The binder covered a surface of the RNA 2',3'-cyclic phosphodiesterase from Candidatus Roizmanbacteria where a strand, helices and neighbouring loops offered both hydrophobic side chains and exposed backbone groups. All structures and outcomes described here were computed, and none was measured in an experiment.

Target sequence: MKLFIAIKPNTEVNQAIYQQISPLIKKYPWFELTDPNNYHITLQYIGETDKKKEIILYLKDLVKKYKSFYLFTRGMAMFSKQQLTIYVNFYREKIVEQIANELALQEGNFFPHLTVARTKISSKQQYFALQKRLAQMKIEGQIDVSKIYLLNSRTNQGKLEYEEIESFKLLK

Starting minibinder, 65 residues: SPKRKIKYLFTKIQIENLNRAHANGETTLDAYMFDTGPKITVKLESEADYQYQMSQLLKLLKKNS

The two are predicted to dock like this:
């Protein structure tokens, strides 16, 4: 099992985000798109393990310390590692930062982001053109974060799936 | 502390996966973010790549023990 901890929007929010990025998708038809049903915000990647029971027990206790909150979509951006990752960003939210910091292996630069597409790095001019276009986009939406999820990442017949192992309710 | 216990467990999981990937001759590994929040895929194309990743994880293991 390849485990990770995440926030998931509901289906209506996923579809609303997908509809708002359609002009981008039409302009860049070679983008590798994230399936809207797979939209999520990763809090912590865990990896392949057989230790899910220990993780579940910890997460049950963790959620007792944190209230439900909203994440409000802001716009779009990208970062570059081995490829370009195009994402929806959010207004700053203190509770999600506290949860992510509790889970992180080390102090880091956590920021909530929802990946909608990936593409290969091509040219400097194409990079800056895309960056400018993304910076002009505003994305309307909100995520009601009342749960966090333990998910299993698997490929079934070439299709990426995120199986819910367990969900954990935050305080009201 | 409970926070240190889970971070220690996550670090051990990353070490096990790194060693398995290296032993199997795999040239990449999905890993936690060493310098940012998102998951990344790291290179394991050389012994130097492996030694670098292992050294980082061993430091974290000590820190979270």

The binder's first helix laid Ile6, Phe10 and Ile13 across a patch that included target Ile46, Ile55 and Tyr58. From the same helix, Lys7, Gln14 and Asn17 hydrogen-bonded to the target's backbone. The binder's strands met target Tyr45, and its second helix reached target Leu105. Each variant was made from, and ranked against, the best design so far, called the working design.

Trial 1 combined Leu9→Phe with Leu60→Phe, and predicted binding was greatly reduced. Binder Leu9 had rested against target Lys51, and binder Leu60 against target Leu105 and Gln106. The variant could not be placed reliably, so crowding by either aromatic ring was only a possible explanation.

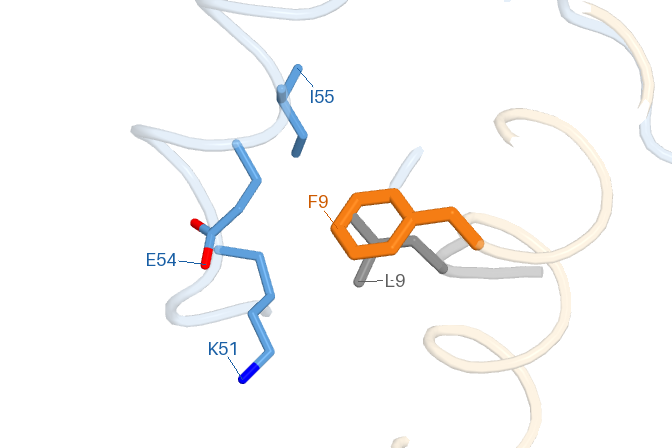
Leu9→Phe, with the old side chain in gray, the new one in orange and target Lys51, Glu54 and Ile55 in blue. The close-ups each come from a single predicted structure, whose polar contacts are dashed; a bond that most other predictions lack is treated as absent in the text.

In trial 2, Ile6→Tyr and Phe34→Trp sharply reduced predicted binding. Binder Ile6 had fitted against target Ile55 and Tyr58, while Phe34, in a binder loop, had grazed target Gln106. Both substitutions added bulk, but no dependable structure emerged to show whether either caused a clash.

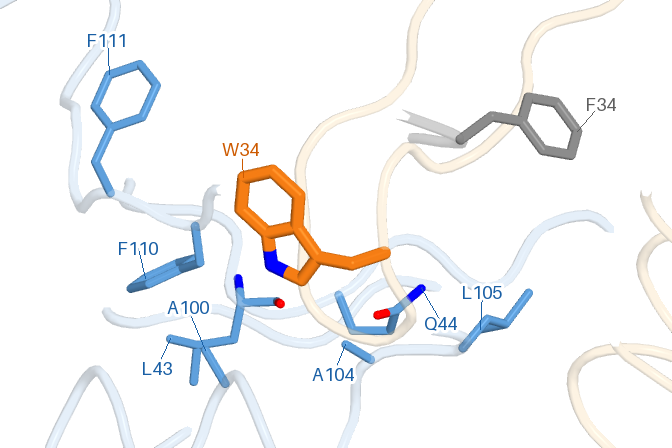
Phe34→Trp, laid onto the earlier design's pose, near target Leu43, Leu105 and Phe110.

Leu9→Met and Arg20→Lys, in trial 3, left predicted binding essentially unchanged, and neither was kept. The flexible methionine retained target Lys51 and also reached Glu54, whereas the lysine lost the arginine's salt bridge to target Glu48. A gain may have offset a loss, or both may have mattered little.

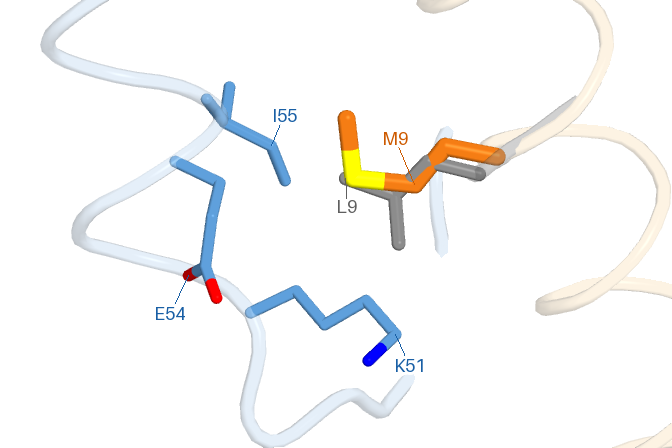
Leu9→Met beside target Lys51, Glu54 and Ile55.

Trial 4 paired Pro2→Ala with Pro38→Gln, and predicted binding was greatly improved. Binder position 2 still only brushed target Tyr58. In the binder's second strand, Pro38 had touched target Phe79 and His113; the glutamine kept the histidine contact and hydrogen-bonded to the backbone of target Thr42. Binder Phe34 also gained backbone hydrogen bonds with target Leu105 and Gln106. Removing a rigid proline may have let the strand and loop settle, although neither substitution was tested alone. Both entered the working design.

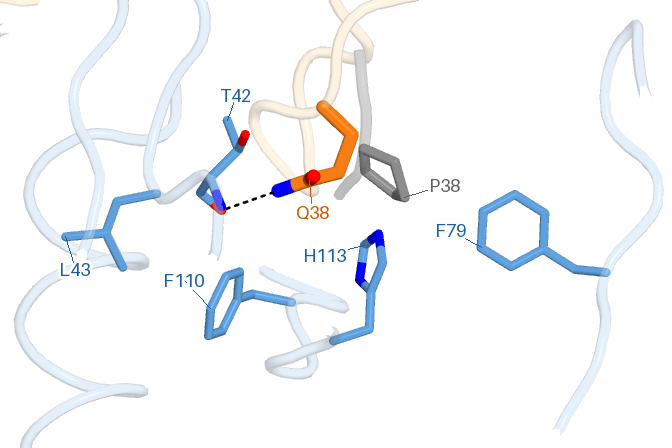
Pro38→Gln with target Thr42, Phe79 and His113.

With Ala2→Leu and Asp35→Lys in trial 5, predicted binding improved by a wide margin. The longer leucine reached Tyr58, Asp61 and Leu62 on a target helix, and binder Lys5 and Leu9 also closed onto that tyrosine. Binder position 35 traded hydrogen bonds with target Asn109 for contact with target Glu107 and Gly108. Fuller hydrophobic packing and a positive charge near a glutamate could each have helped. Both substitutions were carried forward.

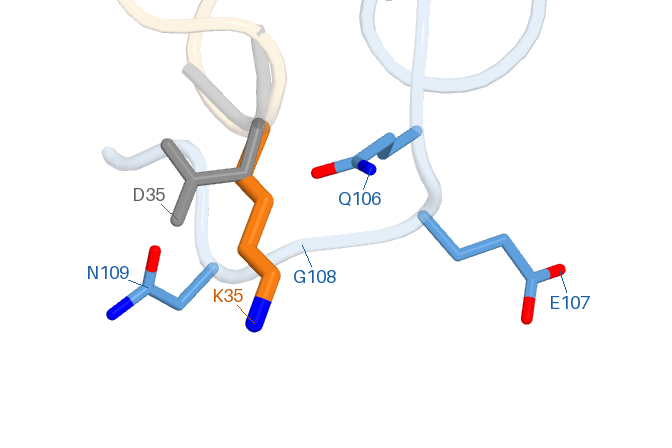
Asp35→Lys alongside target Gln106, Glu107, Gly108 and Asn109.

Trial 6 introduced Lys3→Trp and Leu9→Tyr, which strongly reduced predicted binding. Binder Lys3 had lain against target Glu102, and binder Leu9 was by then nestled among target Lys51, Glu54, Ile55 and Tyr58. That space may have been too tight for tyrosine, but the variant's placement was too uncertain to tell.

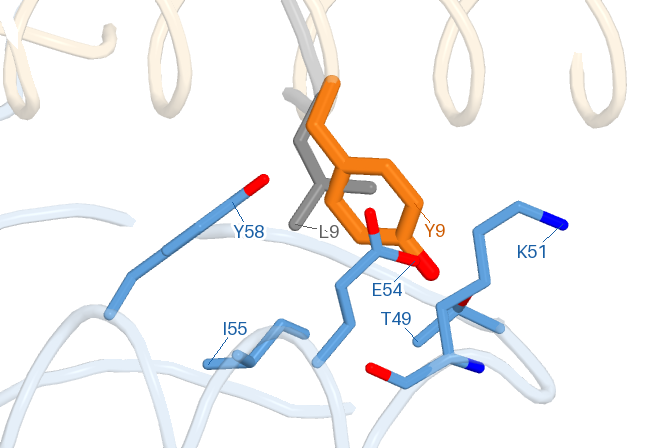
Leu9→Tyr, laid onto the earlier design's pose, among target Lys51, Glu54, Ile55 and Tyr58.

Asp30→Leu and Ile40→Val, in trial 7, greatly reduced predicted binding. Local contacts did not explain this: binder position 30 still touched target Tyr45, and binder position 40 had no persistent partner before or after. Binder Phe34, however, lost its backbone hydrogen bonds to target Leu105 and Gln106, suggesting that changes in the strands had shifted the loop.

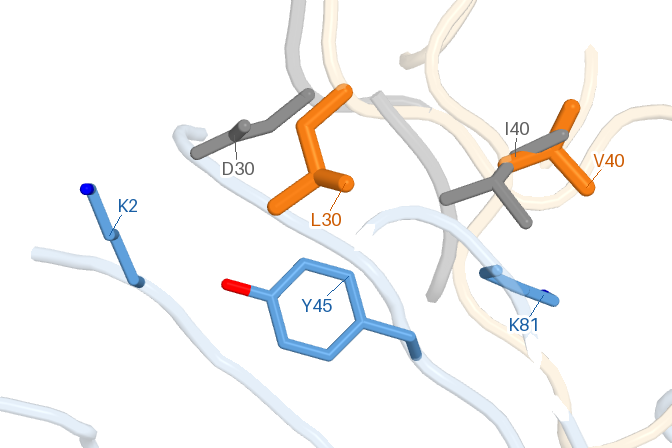
Asp30→Leu and Ile40→Val with target Lys2, Tyr45 and Lys81.

In trial 8, Ile6→Arg with Phe34→Met brought a large reduction in predicted binding. The arginine kept target Tyr58 but exchanged Leu103 for Leu57, and the methionine lacked the phenylalanine's backbone bonds to the target loop. Binder Leu2 also came off the target helix. A long, charged side chain in a hydrophobic site may have displaced the binder, though the loop substitution could also have done so.

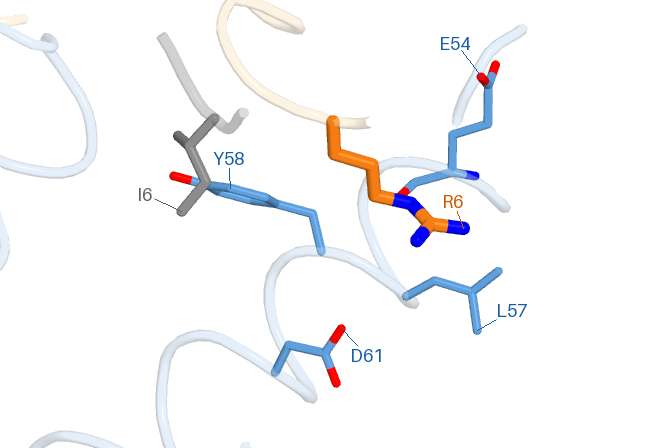
Ile6→Arg, with the old binder laid onto the new pose, near target Leu57 and Tyr58.

Trial 9 made the substitutions Leu9→Asn and Gly37→Asn, and predicted binding was sharply reduced. No trustworthy arrangement of the complex was obtained. Asparagine plausibly made a poor replacement for leucine against target Ile55 and Tyr58. Binder Gly37 had bonded backbone to backbone with target Tyr45, an approach that may have left no room for a side chain.

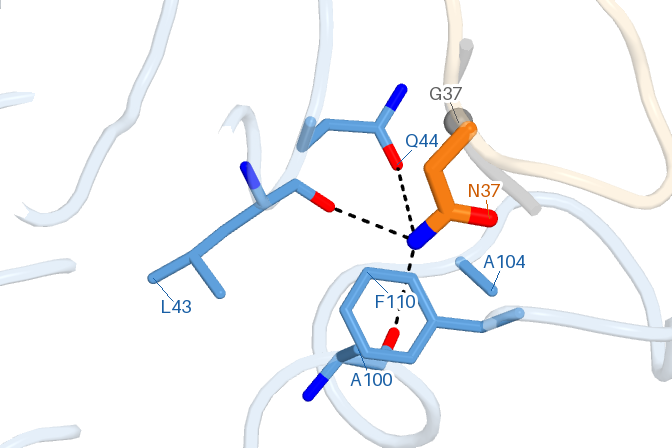
Gly37→Asn near target Leu43, Gln44 and Phe110.

When trial 10 joined Leu9→Tyr to Lys39→His, predicted binding was greatly reduced. The leucine had packed against the target helix, and the lysine along target Tyr45. The variant had no reliable placement, so the effects of the new rings could not be traced.

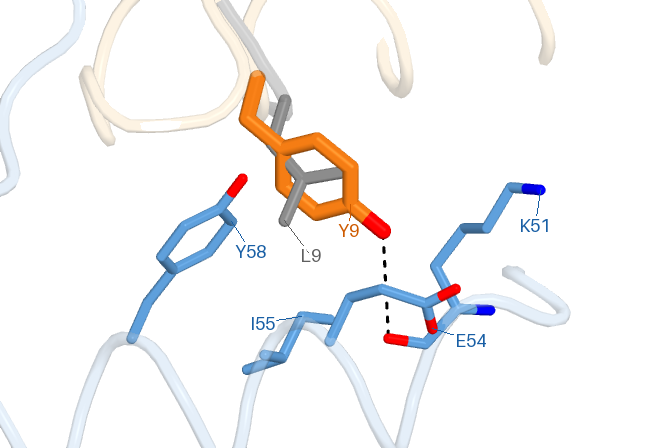
Leu9→Tyr with target Lys51, Glu54, Ile55 and Tyr58.

Asp30→Asn and Lys35→Leu strongly reduced predicted binding in trial 11. Binder position 30 let go of target Tyr45, and binder position 35 moved from target Glu107 and Gly108 to Asn109. Hydrogen bonds from binder Phe34 to target Leu105 and from binder Gln38 to target Thr42 disappeared. Either of the removed charges may have helped hold this region in place.

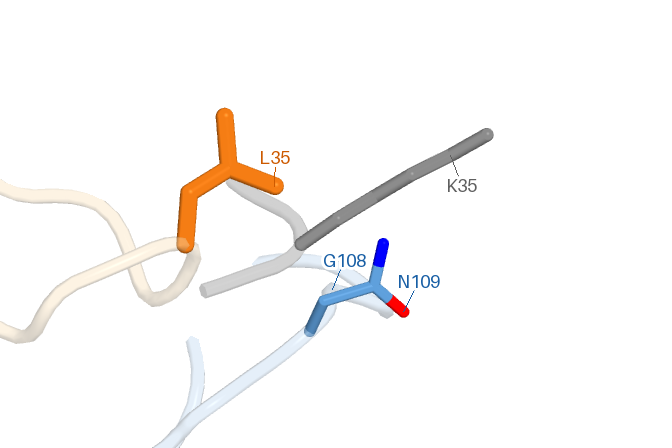
Lys35→Leu, with the old binder laid onto the new pose, beside target Gly108 and Asn109.

Trial 12 tested Lys3→Tyr and Asp30→Trp, leaving predicted binding much reduced. The tyrosine preserved contact with target Glu102, but the tryptophan lost target Tyr45. Binder Phe10 parted from target Leu103, and binder Phe34 lost its bond to target Leu105, as it had with every replacement of Asp30. The aspartate may therefore have supported the binder loop indirectly.

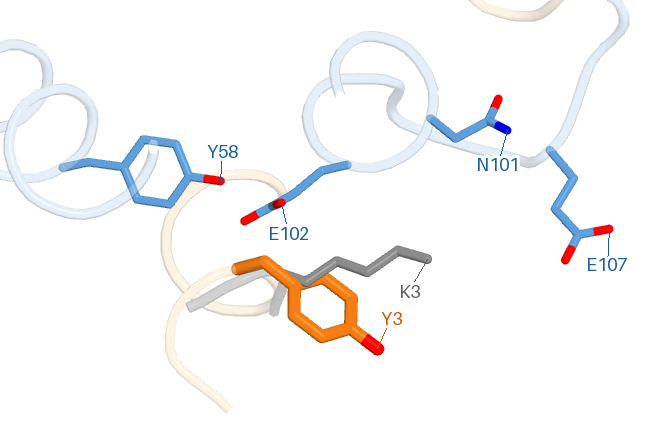
Lys3→Tyr near target Asn101, Glu102 and Glu107.

In trial 13, Lys3→Arg and Phe10→Met reduced predicted binding. The arginine added a salt bridge to target Glu107. However, where the phenylalanine had touched target Ile5, Gln44, Ile46 and Leu103, the methionine reached only Ile46. Losing the broad ring from this pocket probably outweighed the new charge pair.

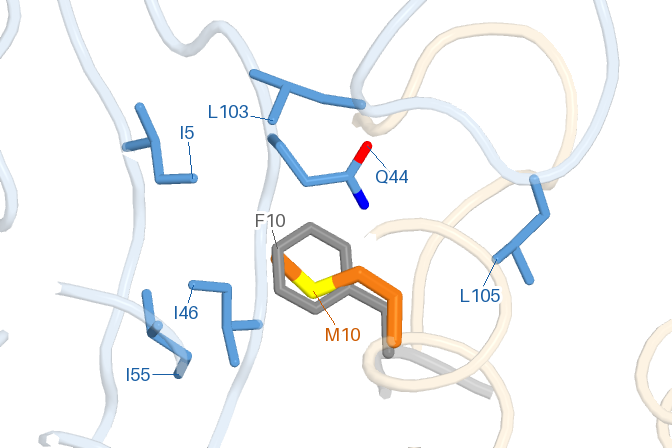
Phe10→Met among target Ile5, Gln44, Ile46 and Leu103.

Leu2→Phe with Gln38→His, in trial 14, greatly reduced predicted binding. The phenylalanine held target Tyr58 but lost Asp61 and Leu62, and binder Leu9 slipped off target Glu54 and Ile55. The histidine bonded to the backbone of target Phe111 instead of Thr42. The rigid rings seemingly fitted less well, though their separate effects remained unknown.

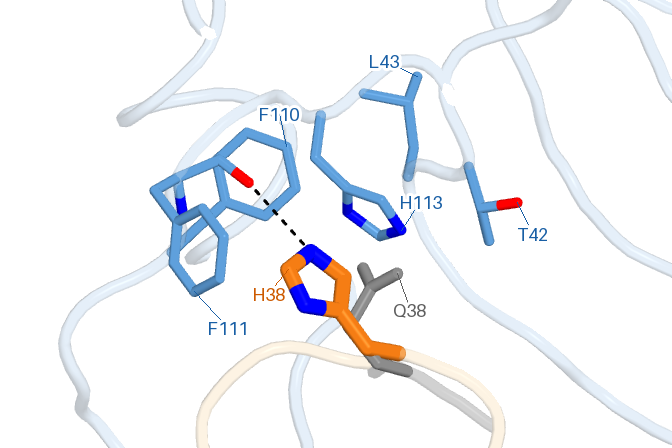
Gln38→His with target Thr42, Phe110, Phe111 and His113.

Trial 15 combined Leu2→Val and Leu9→Tyr, and predicted binding was steeply reduced. The shorter valine reached only target Tyr58, while the new tyrosine kept target Lys51 and Glu54 but lost Ile55 and Tyr58. Poorer hydrophobic packing between the helices was a likely cause.

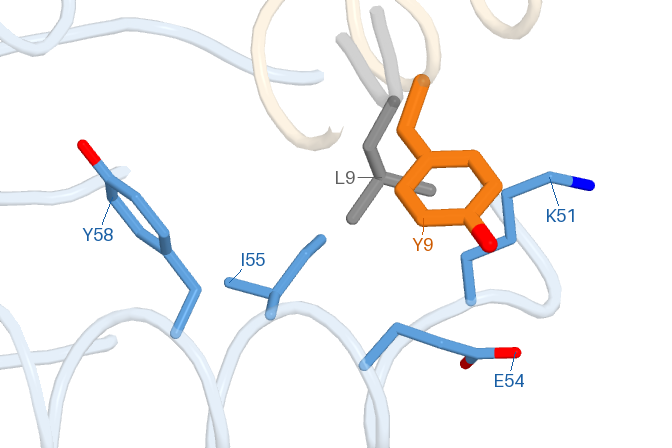
Leu9→Tyr beside target Lys51, Glu54, Ile55 and Tyr58.

In trial 16, Glu26→Ala and Tyr32→Ala improved predicted binding. Position 26, in a binder loop, had no lasting target contact in either form. Binder position 32 kept target Tyr45 but gave up Gln44 and Leu105, while binder Phe10 regained target Ile55. These contacts did not clearly explain the gain, though removing bulk or negative charge may have eased the fit. Both substitutions were kept.

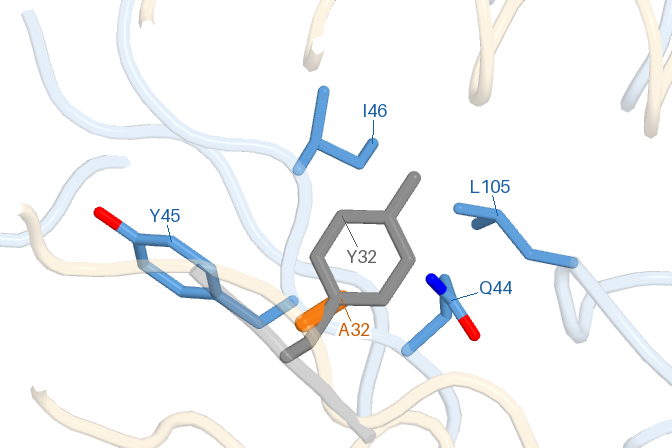
Tyr32→Ala near target Gln44, Tyr45 and Leu105.

The resulting working design was the best of the series, with predicted binding greatly improved over the start and a confidently modelled interface. It carried Pro2→Leu, Glu26→Ala, Tyr32→Ala, Asp35→Lys and Pro38→Gln.

Final sequence: SLKRKIKYLFTKIQIENLNRAHANGATTLDAAMFKTGQKITVKLESEADYQYQMSQLLKLLKKNS

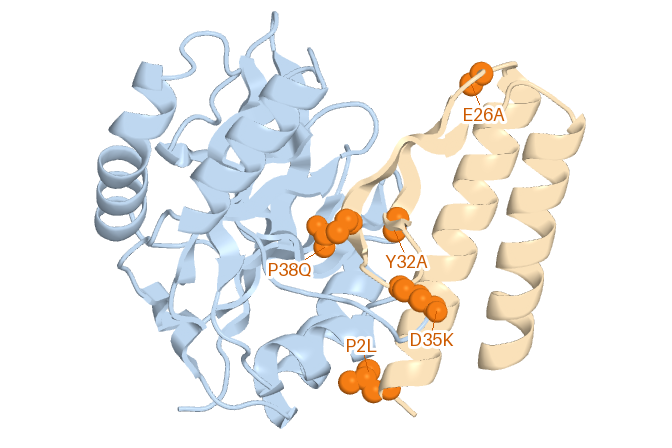
The whole final complex, with the target in pale blue, the binder in pale orange and the side chains that differ from the start as orange spheres.

The predictions favored a binder helix with a closely fitted hydrophobic face: Leu2, Ile6 and Leu9 around target Tyr58, and aromatic Phe10 in the pocket lined by target Ile5, Ile46 and Leu103. They also favored hydrogen bonds to the target's exposed backbone, made by the side chains of binder Lys7, Asn17 and Gln38 and the backbone of binder Phe34 and Gly37. Lysine at binder position 35, aspartate at 30 and small alanines at 26 and 32 completed the preferred pattern.

Because substitutions came in pairs, preferences at single positions remained inferences. Within that limit, the predictions argued against aromatic or small polar residues at binder position 9, where methionine was tolerated, and against aromatic residues at 3. They likewise disfavored the tested replacements of binder Leu2, Ile6, Phe10, Asp30, Phe34 and Gly37, and generally any change that loosened the helix packing or pulled the binder loop from the backbone of target Leu105 and Gln106.